The binder covers a surface of the LexA repressor from Geopsychrobacteraceae that is made of helices, loops and strands, with acidic side chains lying among polar and nonpolar ones. All structures here are computed, and every change in binding is a prediction rather than a measurement.

Target sequence: MTVFAQKLKKVREESALSQKAFAEKLGIGPVSMNRLEKGNQSPDVHVLVGLRTLFGVDLNWLLNDNAAPESAIKPSIPVYDASQLNLPEDQRQRSTVLDIPAVEGDYAYRVKDEAMLPQVRQGDFVVVQQHQPVLGDLLLCLTETGLVQVRRLSRVNNQMVLAADNPIYDQIVPAENRTVLGKILRVVRTFEV

The starting design is a 63-residue minibinder with two helices joined by a loop: SQREIDQRELNHYNAMVSSLEKQIQEIKEDGGNEKAPYFKSLVRRKEWAKEMAEGVKEKLEAQ

Modelled complex:
């Protein structure tokens, strides 16, 4: 089995998909998929494009025959815009991917406001996990109009509330009055120089 | 109203559960890799959404 075929099989297995389901997403037949994974067929451009766009695969890593399969695998997570976060997950379309190593997050969102200054700035990516939060966590939540917000889970007068860290934002909302999308594990910031 | 807010939240969590269950079943029916971290994440997310939905449902029934 070639290094390419080993890497391809690992990509498919990590996606949880069978050869059949993976092939359907790539728009190829099950025989071609099996031959690719056995190293008996080279990928064409359509397969490579599909791996990049549908599965977030780093093609430089995938096509490097000199790299061991385990040494350069970098999982990526989908980034969703606010409109997509209002949809059920099976209907969402990613806007891009965020390449981060060995991550436990489910997706990322690019923050649009300044409510969580100073720690979270407009333009930061927040990595979200759909898991039960604890007091003090940052949460991704939806307003009743579908706006996406990052707020801190706090307790005020024995009531769980969502509050902004930025003191200019003084609205406090009962936590039960927002749909919680998940807790934030990490903030990712990039700089242009 | 609070009842309208709670119903909207319940609808959202129920939609999450349905979406995640569909994805889980498709992987199972196609013989996919149930040991994959992605599959385990689907199960974790479904169970969390179910707990959230049940909590909202209890609030609605108490009103």
């Amino acid at each position: 089995m070639t290094v390419f075929a080993q890497k391809l099989k690992k990509v498919r297995e990590e996606s949880a998909l069978s050869q059949k389901a993976f092939a359907e997403k790539l728009g190829i037949g099950p025989v071609s998929m099996n031959r690719l994974e056995k190293g008996n067929q080279s990928p064409d451009v359509h397969v490579l494009v599909g791996l990049r766009t549908l599965f977030g695969v780093d093609l430089n890593w995938l096509l490097n025959d000199n790299a061991a399969p385990e040494s350069a695998i970098k999982p990526s997570i989908p980034v969703y815009d606010a409109s997509q976060l209002n949809l059920p997950e099976d209907q969402r379309q990613r806007s891009t991917v965020l390449d981060i190593p060995a991550v436990e997050g489910d997706y990322a969102y690019r923050v649009k406001d300044e409510a969580m200054l100073p720690q979270v700035r407009q333009g930061d990516f927040v990595v979200v996990q759909q898991h039960q939060p604890v007091l003090g966590d940052l949460l991704l939540c939806l307003t009743e109009t579908g706006l996406v917000q990052v707020r801190r889970l706090s307790r005020v007068n024995n009531q769980m509330v969502l509050a902004a860290d930025n003191p200019i934002y003084d609205q406090i909302v009962p936590a039960e009055n927002r749909t919680v999308l998940g807790k934030i594990l990490r903030v990712v910031r990039t700089f242009e120089v | 109203s609070q009842r309208e807010i709670d119903q909207r939240e319940l609808n959202h969590y129920n939609a999450m559960v349905s979406s995640l269950e569909k994805q889980i079943q498709e992987i199972k029916e196609d013989g996919g890799n149930e040991k994959a971290p992605y599959f385990k994440s689907l199960v974790r997310r479904k169970e969390w959404a179910k707990e959230m939905a049940e909590g909202v449902k209890e609030k609605l029934e108490a009103q």

Introducing Y13M and W48H into the starting design sharply lowers its predicted affinity. Tyr13, in the first helix, lies against the target's Thr179 and hydrogen-bonds to the Val180 backbone. Trp48, in the second, rests on the target's Gln130, His131, Gln132, Val180 and Leu181. Methionine lacks the hydroxyl and histidine covers less surface, and the variant cannot be placed reliably.

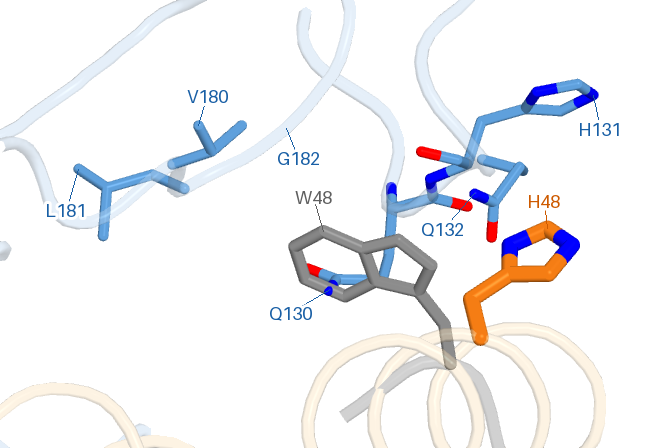
W48H near target Gln130, His131 and Leu181, with the old side chain gray, the new one orange and target residues blue. Here and below, any dashes link polar atoms that lie close in one sampled model; the text counts only contacts that most of the models share.

Predicted binding strength for the K22H and W48Y variant seems far lower than for the starting design. Lys22, in the first helix, forms a salt bridge with the target's Asp90 that a mostly neutral histidine would struggle to keep, and tyrosine is narrower than tryptophan. No dependable pose emerges, and either swap could be responsible.

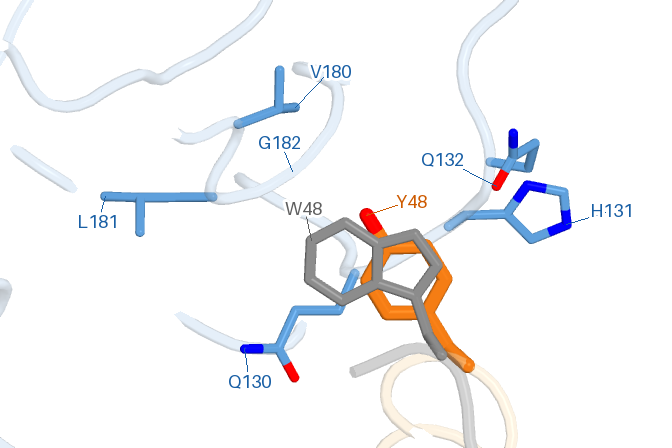
W48Y near target Gln130, His131 and Leu181.

Owing to E9A and H12L, the modelled complex strengthens. In the first helix, Ala9 keeps touching the target's Thr179 but gives up glutamate's hydrogen bond to the Arg178 backbone. Position 12 moves from the target's Thr179 and Leu181 to Leu87 and Pro88, and the binder's Ala15 also reaches Pro88. Better nonpolar packing may outweigh the contacts lost here and at binder Ile5, Arg8 and Ser19. Both swaps carry forward into the best design so far.

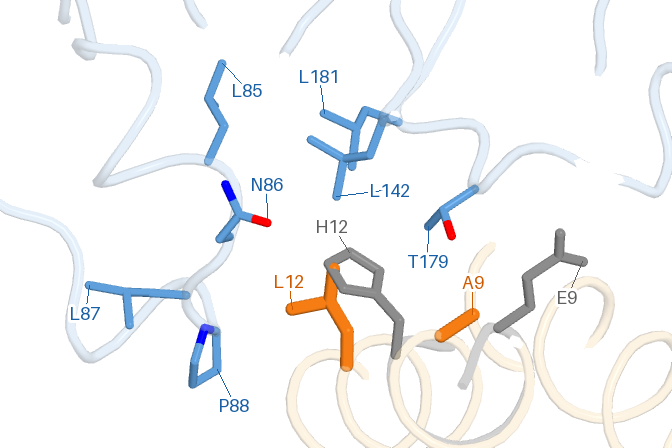
H12L and E9A near target Leu87, Pro88 and Thr179.

If you make A15R and R44A in this binder, predicted binding goes down steeply. Arg15 still touches the target's Pro88, though the binder's Leu12 leaves Leu87. In the second helix, Arg44 forms a salt bridge with the target's Asp106, hydrogen-bonds to the Gln130 backbone and lies along Gln129 and His131. Alanine does none of this, which probably outweighs small gains nearby.

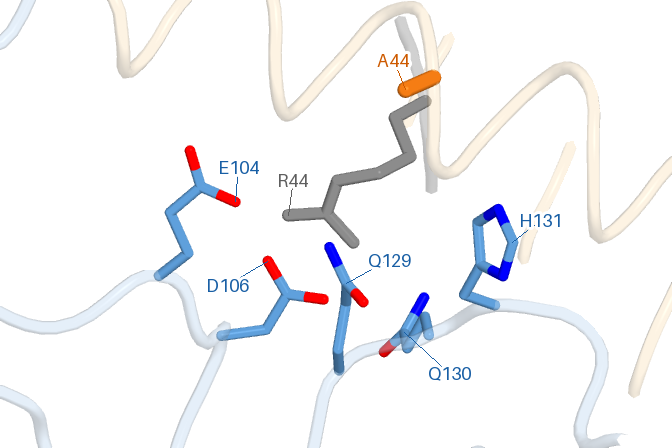
R44A near target Asp106, Gln130 and His131.

Binding after Y13S and D30S is predicted to be much weaker, with no trustworthy pose. Asp30, at the end of the first helix, only grazes the target's Ser18 and Ala21. The likelier cause is Ser13, which has a hydroxyl but lacks the ring that carries it out to the target's Val180.

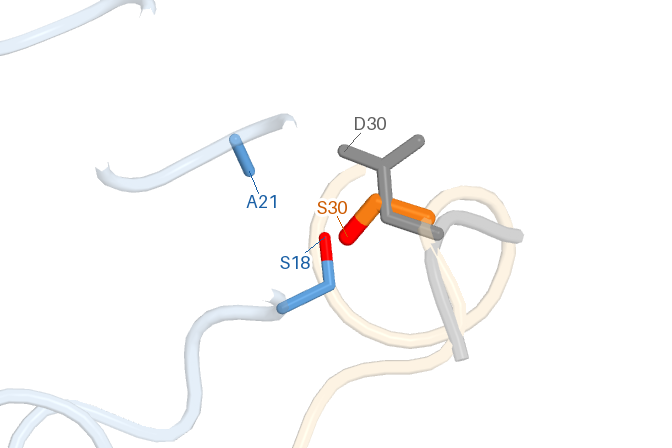
D30S near target Ser18 and Ala21.

Introducing R44K and R45M into the binder greatly lowers its expected affinity and leaves its placement uncertain. Arg45, in the second helix, forms salt bridges with the target's Glu89 and Asp106, which neutral methionine cannot do. Lys44 keeps the charge but lacks arginine's broad hydrogen-bonding head, so both swaps may hurt.

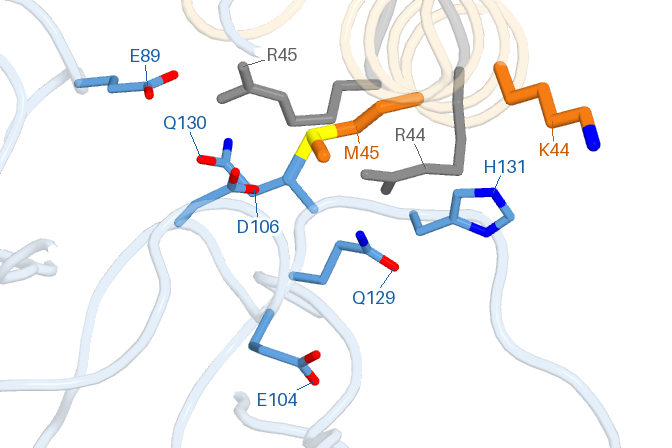
R45M and R44K near target Glu89, Asp106 and Gln130.

Computed binding strength for the Y13L and W48E variant seems far lower than for the best design so far. Leucine cannot hydrogen-bond to the target's Val180, and glutamate puts a charge where tryptophan covers Val180 and Leu181. With both rings gone, no convincing pose remains.

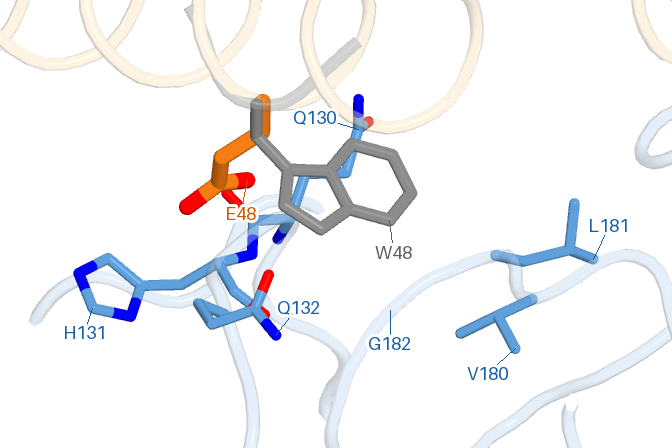
W48E near target Val180 and Leu181, with the variant laid onto the earlier design's pose.

Owing to I5V and A9L, the predicted complex weakens greatly and has no reliable pose. Early in the first helix, Ile5 touches the target's Glu144 and Ala9 touches Thr179. Valine shortens one side chain, while leucine may crowd the other site. Since the longer glutamate also fits at position 9, size alone is an incomplete explanation.

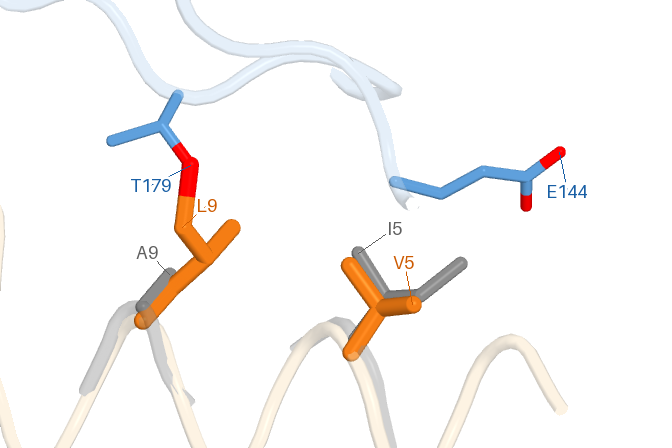
A9L and I5V near target Glu144 and Thr179.

If you make G32W and Y38H, modelled binding falls a long way. Trp32, in the loop, settles against the target's Ala16 and Leu17, where glycine had hardly any contact, and His38, in the second helix, keeps tyrosine's contact with Ser15. However, the binder's Asn33 loses its hydrogen bonds to the target's Glu13 and Ala16 backbones. The loop may need glycine's flexibility to position it.

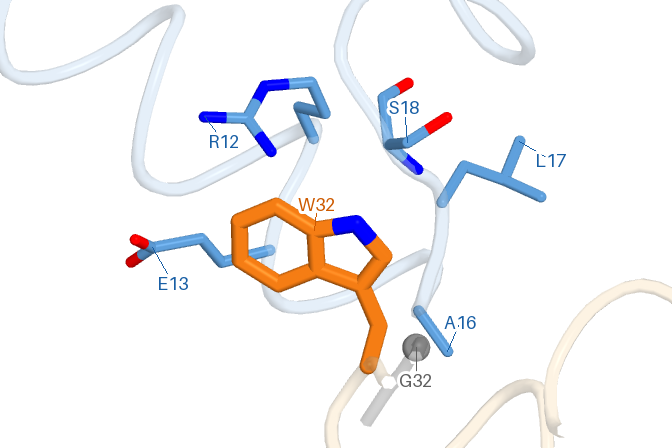
G32W near target Glu13, Ala16 and Leu17.

Binding after L20I and R44V is expected to be much weaker. In the first helix, Ile20 only brushes the target's Glu89, as leucine does. Val44 merely skims the target's His131 and cannot pair with Asp106, the probable cost. Extra packing by the binder's Trp48 does not make up for it.

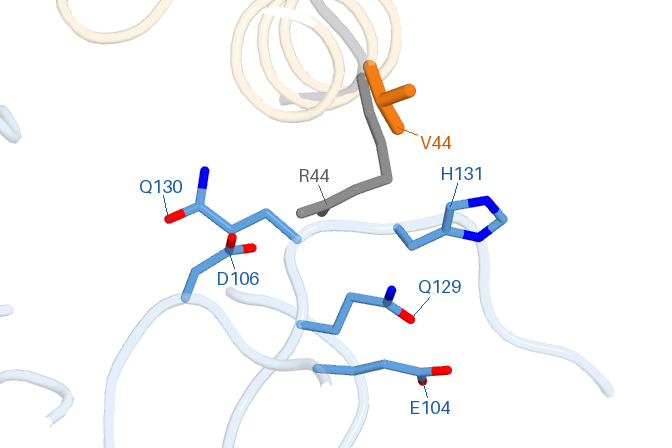
R44V near target Asp106, Gln130 and His131.

Introducing S19R and W48R lowers predicted affinity drastically, and the binder cannot be placed with confidence. Ser19, in the first helix, touches the target's Asp90, so arginine there could in principle form a salt bridge. At position 48, though, a flexible charged chain is probably a poor substitute for a broad ring over the target's Val180 and Leu181.

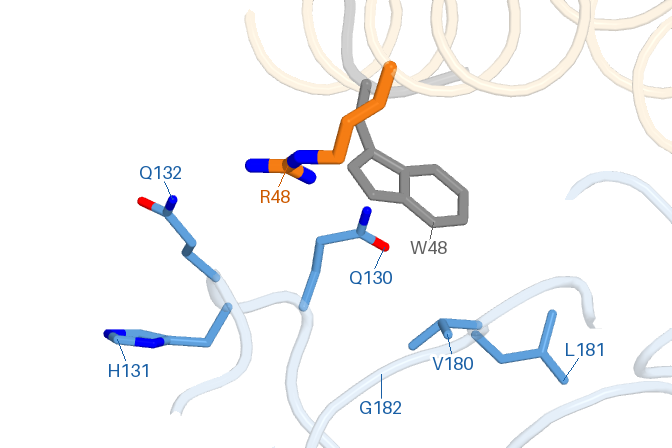
W48R near target His131, Val180 and Leu181.

Modelled binding strength for the D30F and R44Y variant seems far below that of the best design so far. The binder adopts another pose, with Tyr44 against the target's Pro118 and Gln119 and Phe30 making no lasting contact. Losing the salt bridge to the target's Asp106 may help loosen the original arrangement.

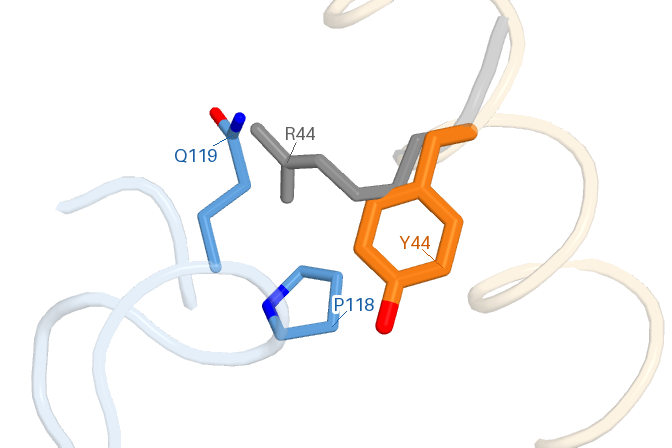
R44Y near target Pro118 and Gln119, with the old binder laid onto the new pose.

Owing to L12F and W48E, the computed complex weakens severely, leaving no credible pose. Phenylalanine adds bulk where leucine meets the target's Leu87 and Pro88, and glutamate again removes the ring over Val180 and Leu181. Every replacement of Trp48 so far has gone this way, which casts suspicion on that swap.

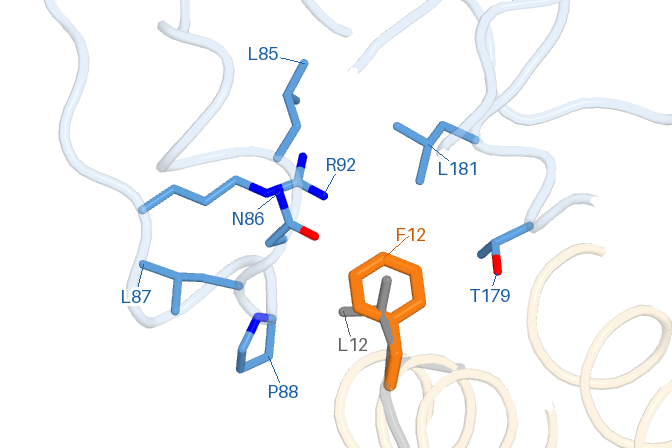
L12F near target Leu87, Pro88 and Leu181, with the variant laid onto the earlier design's pose.

If you make L12F and R44Y, predicted binding goes down. Phe12 trades the target's Leu87 and Pro88 for Asn86, Leu142, Thr179 and Leu181, while the binder's Ala9 loses Thr179. Tyr44 hydrogen-bonds to the target's His131 but gives up Asp106. The drop is smaller than with other Arg44 replacements, perhaps because the new contacts partly compensate. Phe12 can evidently be accommodated with Trp48 present.

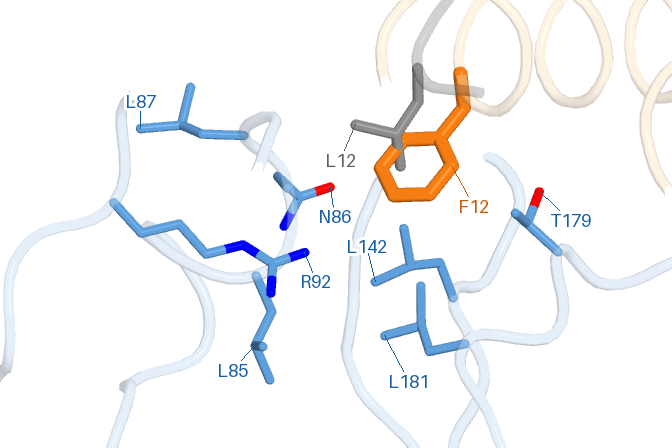
L12F near target Asn86, Leu142, Thr179 and Leu181.

Binding after L20W and K59R is predicted to be stronger. Where leucine scarcely reaches the target, Trp20 hydrogen-bonds to its Glu89 and lies against Glu89 and Gln130, a plausible gain from a large ring with an NH donor. Late in the second helix, Arg59 rests on the target's Glu176, giving up lysine's hydrogen bonds to Glu176 and Asn177. The binder's Gln2 also gains contact with Glu176. Both swaps are kept.

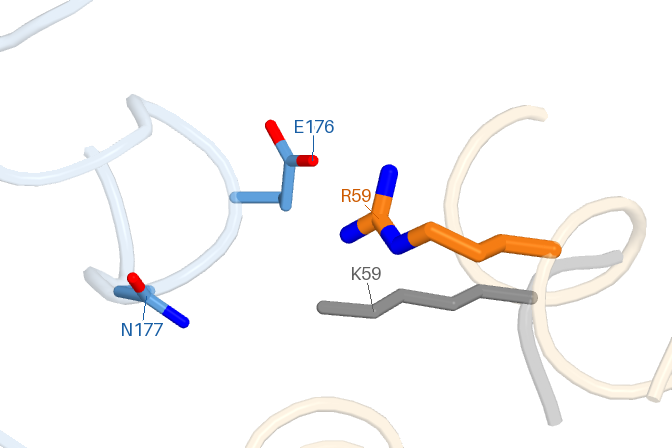
K59R near target Glu176 and Asn177.

Introducing P37F and Y38L raises the binder's predicted affinity. At the start of the second helix, proline only grazes the target's Glu14, whereas Phe37 reaches the nonpolar Val103. Leu38 preserves the contact with the target's Ser15, and the binder's Asn33 adds packing against Glu13. The new hydrophobic contact may explain the gain, though the swaps are not tested separately. Both join the best design so far.

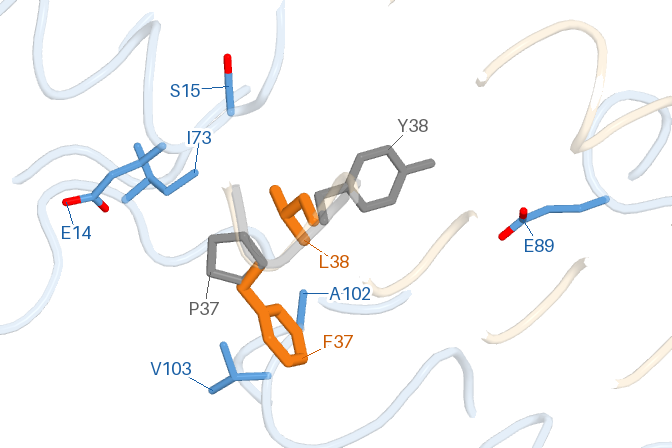
Y38L and P37F near target Glu14, Ser15 and Val103.

Predicted binding strength for the Q23A and R59L variant seems lower than for the best design so far. Ala23, in the first helix, loses only a faint contact with the target's Glu89. Leu59 still touches the target's Glu176 but offers it no positive charge. The binder's Ser1 and Gln2 also let go of the target's Glu144, Glu176 and Asn177, which may contribute.

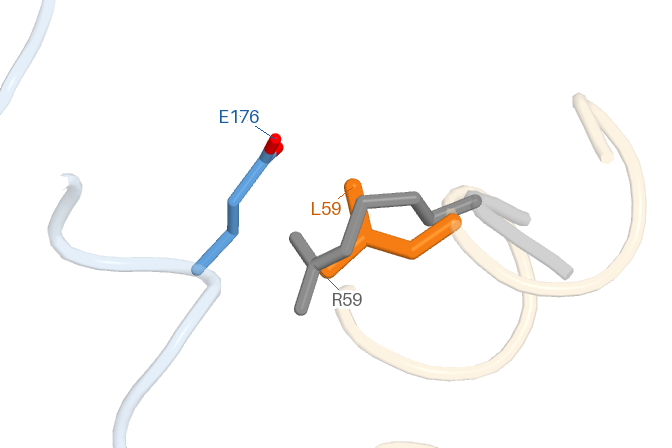
R59L near target Glu176.

Owing to R8Y and N33T, the modelled complex weakens markedly and its pose becomes unreliable. Arg8, in the first helix, hydrogen-bonds to the target's Glu144 backbone, and Asn33 ties the loop to the target's Glu13 and Ala16. Tyrosine removes a charge, and branched threonine may distort the loop, so either could be at fault.

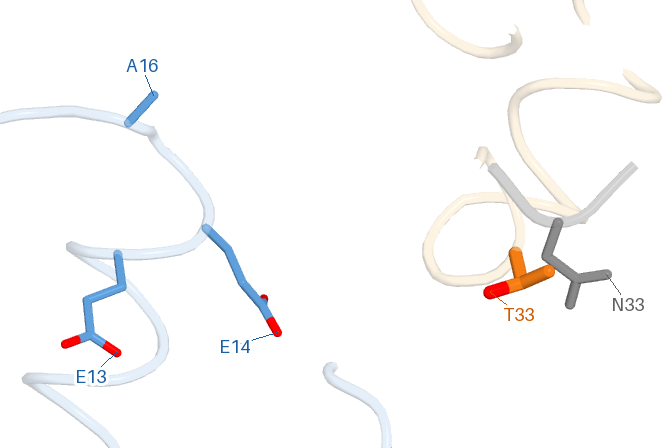
N33T near target Glu13, Glu14 and Ala16.

The best design overall carries E9A, H12L, L20W, P37F, Y38L and K59R. It has a confidently modelled interface and is predicted to bind far better than the start: SQREIDQRALNLYNAMVSSWEKQIQEIKEDGGNEKAFLFKSLVRRKEWAKEMAEGVKERLEAQ

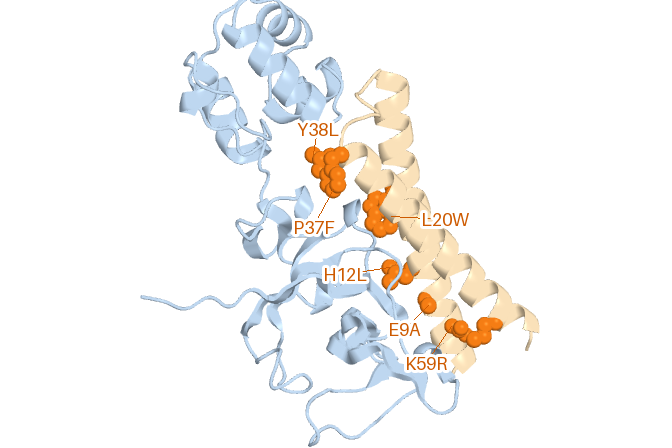
The whole final complex, with the target pale blue, the binder pale orange and side chains that differ from the start as orange spheres.

Because the swaps come in pairs, the lessons for single positions are inferences. The predictions favor a binder with Trp48 spread over the target's Gln130 to Gln132, Val180 and Leu181, and Tyr13 reaching the Val180 backbone. They also favor arginines at binder positions 44 and 45, facing the target's acidic Asp106 and Glu89, and a Gly32 and Asn33 loop that holds the target's backbone at Glu13 and Ala16.

Around that core, the favored binder has a small Ala9 by the target's Thr179, a nonpolar Leu12 by Leu87, Trp20 donating a hydrogen bond to Glu89, Phe37 on Val103, Leu38 by Ser15 and a basic residue at 59 near Glu176. The predictions argue against replacing Trp48 or Tyr13, even with a related side chain, against giving up either arginine at 44 and 45, and against adding loop bulk at the expense of backbone hydrogen bonds.